# Reading a nanobody interface on steroid Delta-isomerase

The nanobody covers a patch of steroid Delta-isomerase from Polymorphobacter sp. where helices, strands and loops meet. This surface mixes aromatic and aliphatic side chains with prolines and some polar and charged groups.

Target sequence: MLDIEKMTAAVHAYVEGFAKGDPSIIANLFAEDATVEDPIGSPIRHGRAAIHAFYTESMQTGAKLTINGPIRVGADHAAFAFSVNLHFGGSDKHVDVIDTFRFNDNNEITEMRAFWGPGNMHGF

Starting nanobody (VHH): QVQLVESGGGSVQAGGSLRLSCAASGSTSRILTFGWFRQAPGKEREGVAALNELKDKTYYADSVKGRFTVSLDNAKNTVYLQMNSLKPEDTALYYCAAGWAFFVSPRDEDDYQYWGQGTQVTVSA

Nothing here is measured in a lab: every structure is computed, and every outcome is a prediction. Numbering runs sequentially along each chain, with no antibody scheme. Each round mutates the nanobody and compares it with the parent sequence, the best design so far.

## Round 1: R30->G

Q: Is R30->G beneficial, detrimental or neutral?

A: Strongly detrimental, by prediction. In CDR1, R30 rests against target P118 and M121 and hydrogen-bonds to their backbone. Glycine has no side chain and makes loops more flexible. The variant has no reliable pose, so which change matters is unclear.

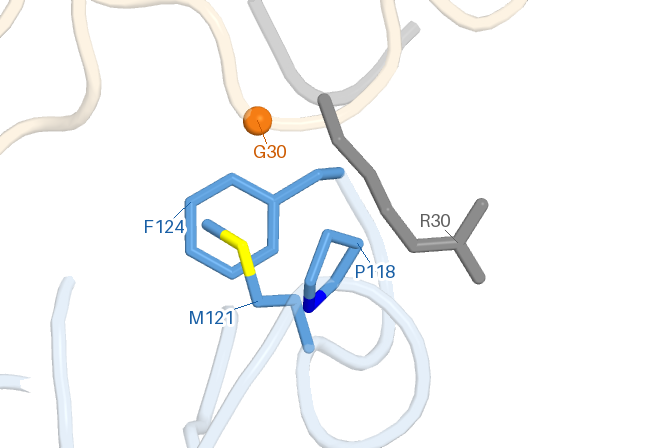
R30->G near target P118, M121 and F124, with the old side chain gray, the new one orange and target residues blue. In every panel, a dashed line is a polar contact in that particular model; some don't hold up in repeat predictions, and the text doesn't count them.

## Round 2: K55->F

Q: Should I expect K55->F to boost binding?

A: No, expect a decline. In CDR2, K55 lies against target Q60 and T61, and forms a salt bridge and a hydrogen bond with target E57, the latter to its backbone. The model cannot place the variant confidently. A rigid ring may fit poorly along this helix.

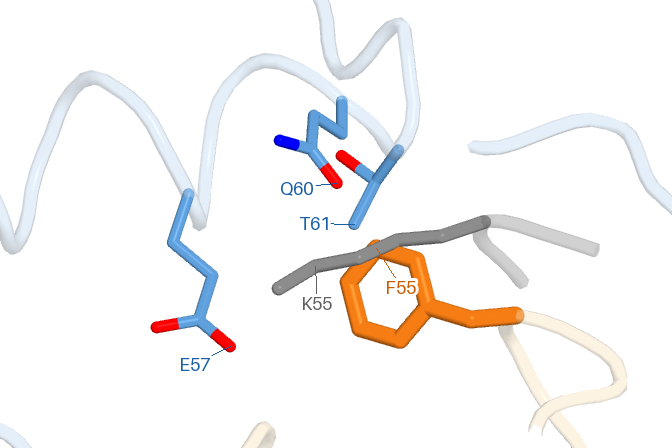
K55->F near target E57, Q60 and T61.

## Round 3: W100->M

Q: Does binding survive W100->M intact?

A: No, it is predicted to weaken sharply. In CDR3, W100 contacts target P39, W116, G117 and P118. Broad aromatic rings sit well against prolines, and slender methionine probably cannot cover that surface. No dependable pose emerges.

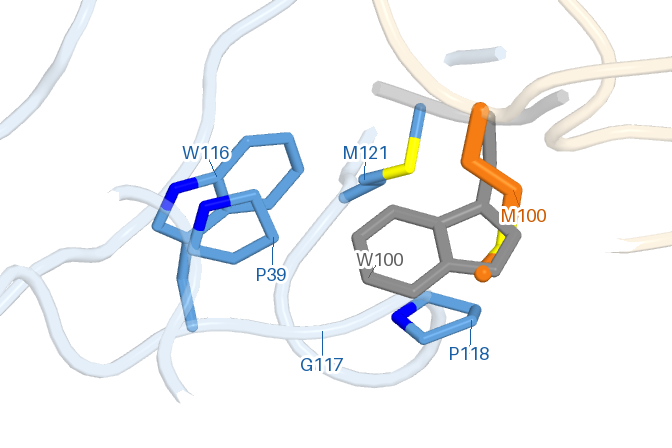
W100->M, laid onto the earlier design's pose, near target P39, W116, G117 and P118.

## Round 4: L32->G

Q: Should I worry that L32->G might wreck binding?

A: Yes, binding is predicted to worsen greatly. L32 in CDR1 makes a hydrophobic contact with target F124. Glycine removes that side chain and may also loosen the loop, leaving the modelled docking uncertain.

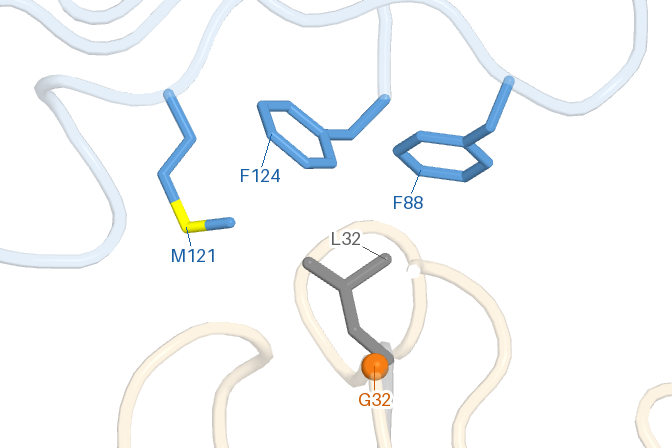
L32->G near target F88, M121 and F124.

## Round 5: W100->V

Q: Which label fits W100->V: beneficial, detrimental or neutral?

A: Detrimental, with a large predicted loss and no trustworthy pose. Valine is probably too short to span tryptophan's patch, from target P39 to P118. Together with methionine, it suggests that hydrophobicity alone is insufficient here.

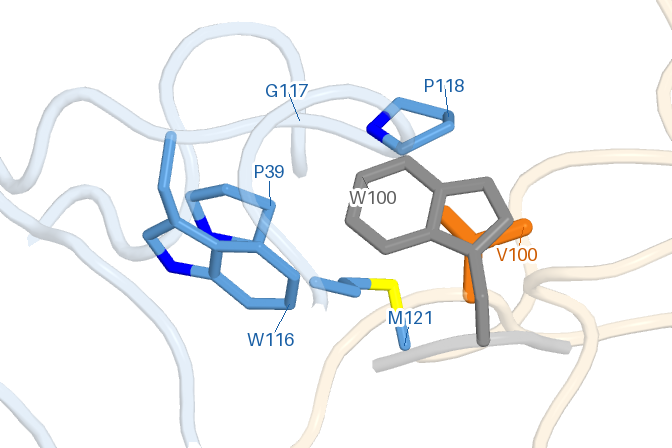
W100->V near target P39, W116, G117 and P118.

## Round 6: F102->S

Q: Should I expect F102->S to strengthen binding?

A: No, expect a steep decline. F102 in CDR3 sets its ring against target W116. Small, polar serine likely leaves that hydrophobic surface uncovered, though the variant's placement is too uncertain to show it.

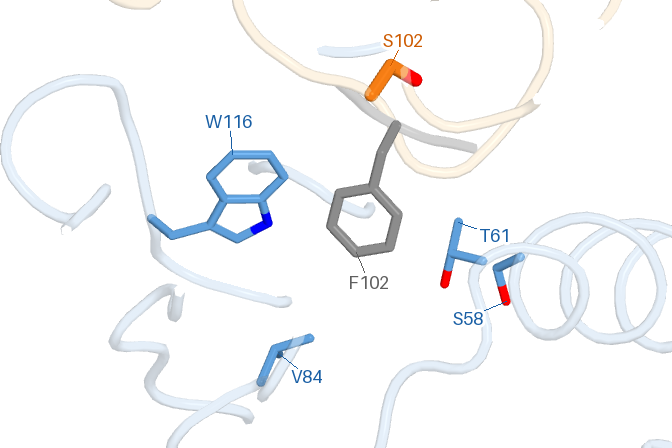
F102->S near target S58, T61, V84 and W116.

## Round 7: S29->R

Q: Does binding come through S29->R intact?

A: No, it weakens in the prediction. S29 in CDR1 only grazes target F124, while arginine reaches far enough to lie against it. Elsewhere, nanobody K57 loses its hydrogen bond to target Q60. That loss may outweigh the new contact.

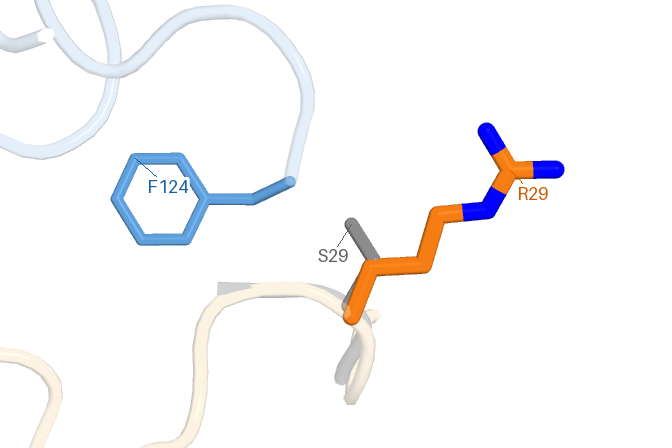
S29->R near target F124.

## Round 8: R30->M

Q: Is there reason to fear that R30->M wrecks binding?

A: Yes, predicted binding falls sharply, with no reliable pose. Methionine is long but cannot reproduce arginine's hydrogen bonds to the backbone of target P118 and M121. Both replacements suggest that this parent sequence is sensitive at position 30.

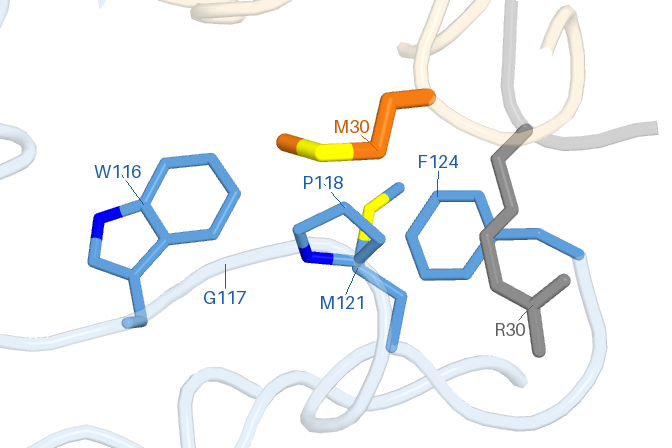
R30->M near target P118, M121 and F124.

## Round 9: K55->L

Q: Would you call K55->L beneficial, detrimental or neutral?

A: Beneficial, the model predicts. Leucine gives up lysine's salt bridge and hydrogen bond but nestles against target E57, Q60 and T61. Nanobody Y59 now hydrogen-bonds to target E57, and nanobody D111 trades its salt bridge with target R45 for contact with target P43. A compact hydrophobic fit seems to count for more than charge at position 55. The mutation joins the parent sequence.

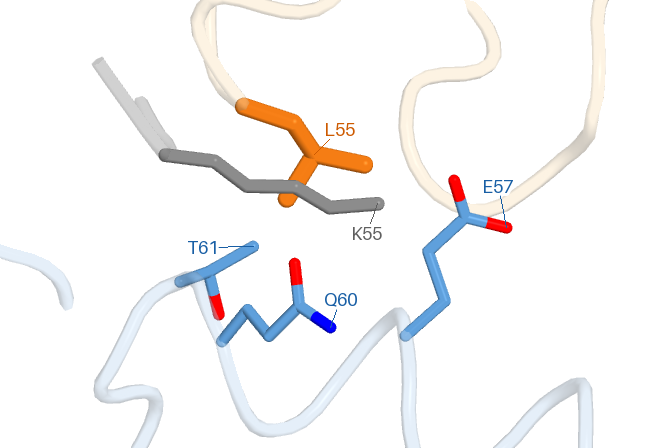
K55->L near target E57, Q60 and T61.

## Round 10: A101->Y

Q: Should I expect A101->Y to boost binding?

A: Yes, a boost is predicted. A101 in CDR3 touches target P39; tyrosine keeps that contact and extends to target S42. Covering more of this loop plausibly explains the gain, although nanobody D111 loses contact with target P43. The mutation is carried forward.

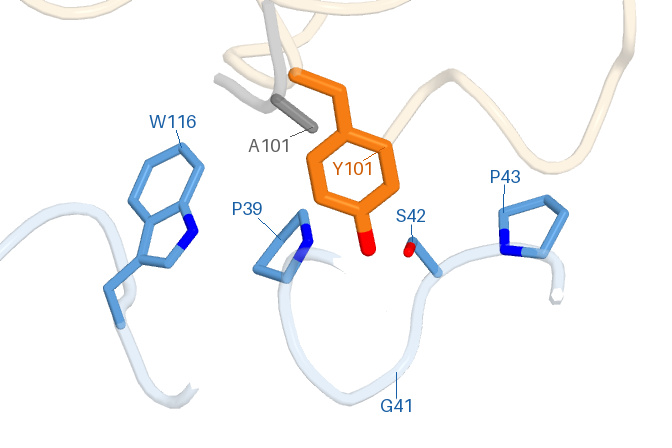
A101->Y near target P39, G41, S42 and P43.

## Round 11: F103->I

Q: Does binding survive F103->I intact?

A: Yes, and it is predicted to improve. In CDR3, F103 contacts target F54, S58 and T61. Isoleucine keeps the first two, exchanges T61 for E57, and hydrogen-bonds through its backbone to target R45. The smaller side chain may let the loop seat better.

Nearby, nanobody F102 shifts from target M121 to F124, nanobody D111 regains target P43, and nanobody S105 loses a backbone hydrogen bond to target E57. The parent sequence now includes I103.

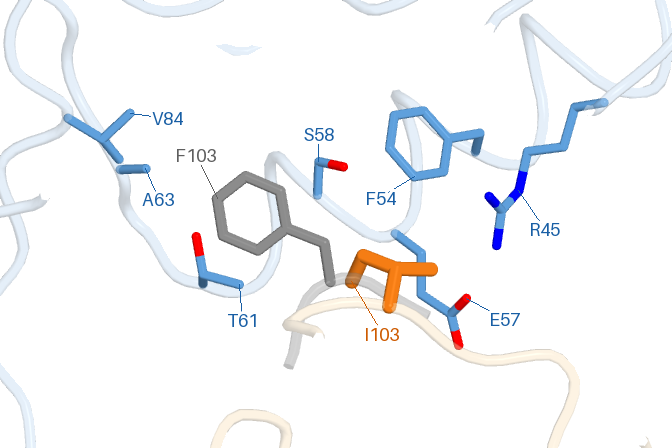
F103->I near target R45, F54, E57, S58 and T61.

## Round 12: D110->R

Q: I'm worried D110->R might wreck binding. Should I be?

A: No, it seems to leave predicted binding alone. Both residues at this CDR3 position touch target P43, so the sign of the charge appears unimportant. Nanobody K57 gains a salt bridge with target E57, without clear benefit. The parent sequence keeps D110.

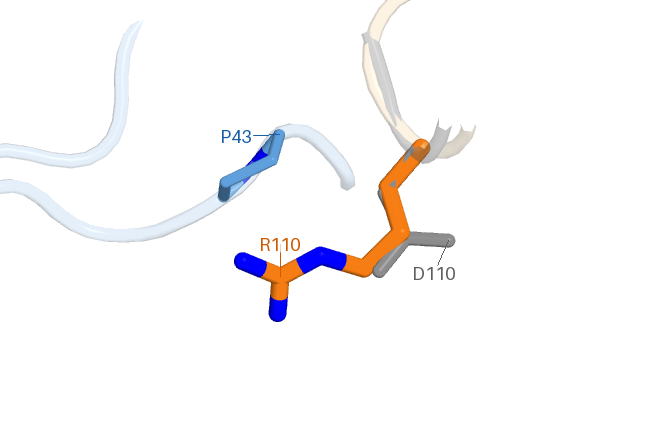
D110->R near target P43.

## Round 13: L55->S

Q: Is L55->S beneficial, detrimental or neutral?

A: Detrimental, by prediction. Of leucine's target partners E57, Q60 and T61, serine retains only Q60. Nanobody L32 also loses target F88, nanobody F102 loses target F124, and nanobody I103 loses its hydrogen bond to target R45. Leucine may therefore help seat the wider interface.

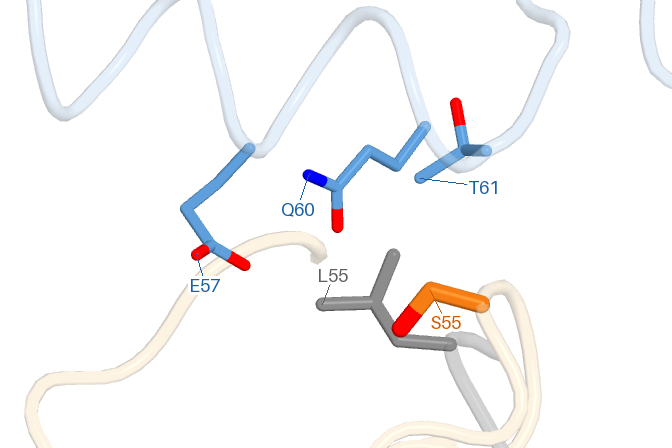
L55->S near target E57, Q60 and T61.

## Round 14: L55->N

Q: Should I expect L55->N to improve binding?

A: No, expect a decline. Asparagine is close to leucine in size, yet it only brushes target E57 and Q60 and leaves target T61. This suggests that leucine's nonpolar character matters as well as its shape.

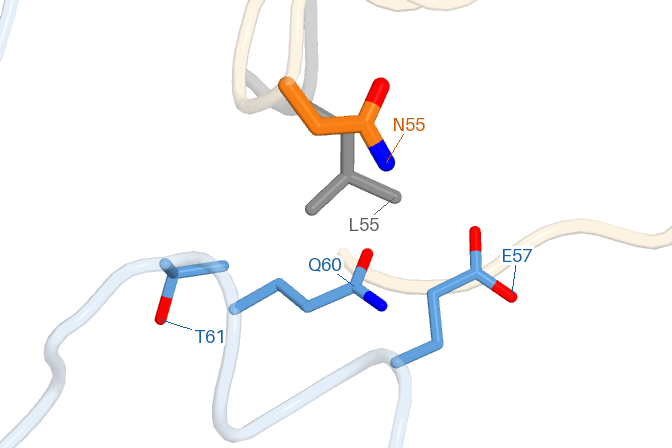
L55->N near target E57, Q60 and T61.

## Round 15: R30->A

Q: Does binding stay intact with R30->A?

A: Yes, it is predicted to stay about the same. Alanine still touches target M121 but loses target P118 and the hydrogen bonds, while nanobody K57 gains a salt bridge with target E57. The improved parent sequence may rely less on arginine, but alanine is untested in the starting design, so this remains uncertain. R30 stays.

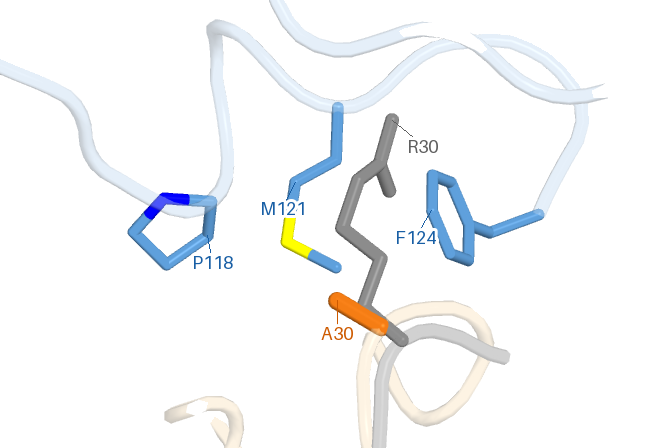
R30->A near target P118, M121 and F124.

## Round 16: I103->Y

Q: Should I worry that I103->Y might wreck binding?

A: Yes, binding is predicted to worsen. Tyrosine contacts target R45, F54 and E57, but loses target S58 and the backbone hydrogen bond to R45. Like phenylalanine, it may be too bulky for the loop to settle as it does with isoleucine.

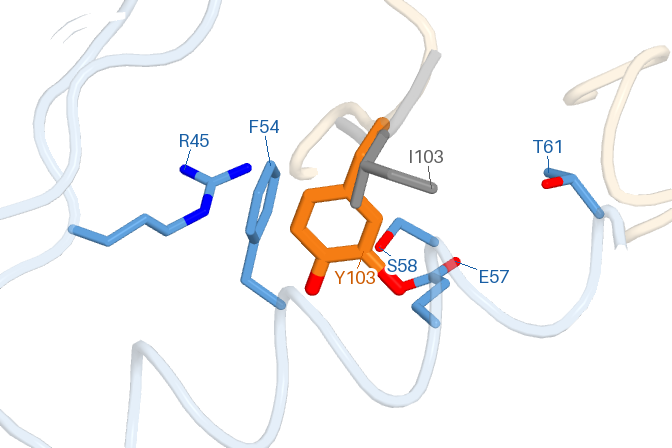
I103->Y near target R45, F54, E57 and S58.

## Round 17: D111->S

Q: Which label fits D111->S: beneficial, detrimental or neutral?

A: Neutral, the model predicts. D111 in CDR3 rests on target P43, which serine only skims, and nanobody K57 gains a salt bridge with target E57. Aspartate's contact appears to contribute little. The parent sequence is unchanged.

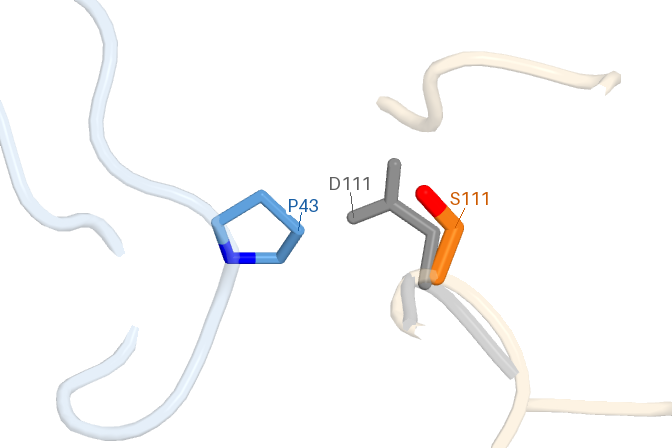
D111->S near target P43.

## Round 18: D110->I

Q: Should I expect D110->I to boost binding?

A: No, expect a large decline. Isoleucine still touches target P43, so the local contact does not explain it. Nanobody V104 gains contact with target E57, but nanobody L32, L55 and F102 lose target F88, E57 and F124, respectively. A branched, nonpolar residue may disturb CDR3 in a way that aspartate and arginine do not.

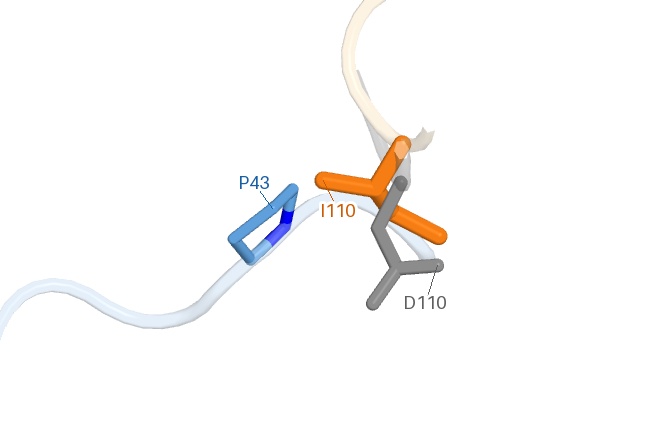
D110->I near target P43.

## The resulting design

The best design carries K55->L/A101->Y/F103->I. It has a confidently modelled interface and is predicted to bind far better than the start.

Final nanobody: QVQLVESGGGSVQAGGSLRLSCAASGSTSRILTFGWFRQAPGKEREGVAALNELLDKTYYADSVKGRFTVSLDNAKNTVYLQMNSLKPEDTALYYCAAGWYFIVSPRDEDDYQYWGQGTQVTVSA

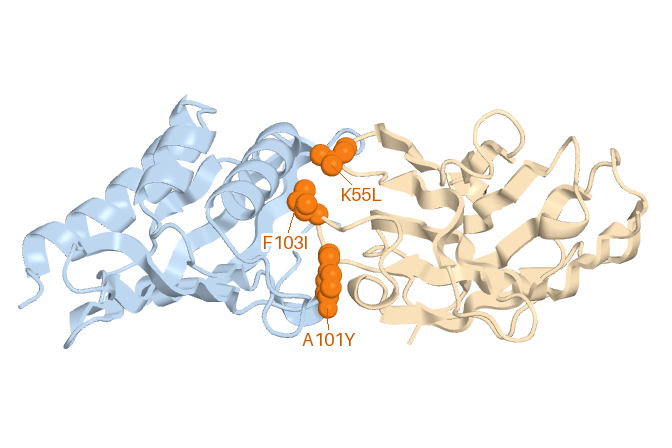
The whole final complex, with the target pale blue, the nanobody pale orange and side chains that differ from the start as orange spheres.

## What this target wants from a binder

The predictions favor an aromatic CDR3 core: nanobody W100 over target P39, W116, G117 and P118; nanobody Y101 along target P39 and S42; and nanobody F102 against target L86, V95, W116 and F124.

Along the target helix from F54 to T61, they favor branched aliphatic side chains, with leucine at nanobody position 55 and isoleucine at 103. In CDR1, they support keeping L32 against target F88 and F124. Arginine is the cautious choice at nanobody position 30, although the improved design tolerates alanine. Nanobody E53 and L54 also meet target F88, but remain untested.

Near target P43, the predictions allow either charge at nanobody position 110 and serine at 111. They argue against shrinking nanobody residues 32, 100 or 102, aromatic rings at 55 or 103, small polar residues at 55, arginine at 29 and isoleucine at 110. Overall, they appear to reward well-fitted hydrophobic contact more than added salt bridges.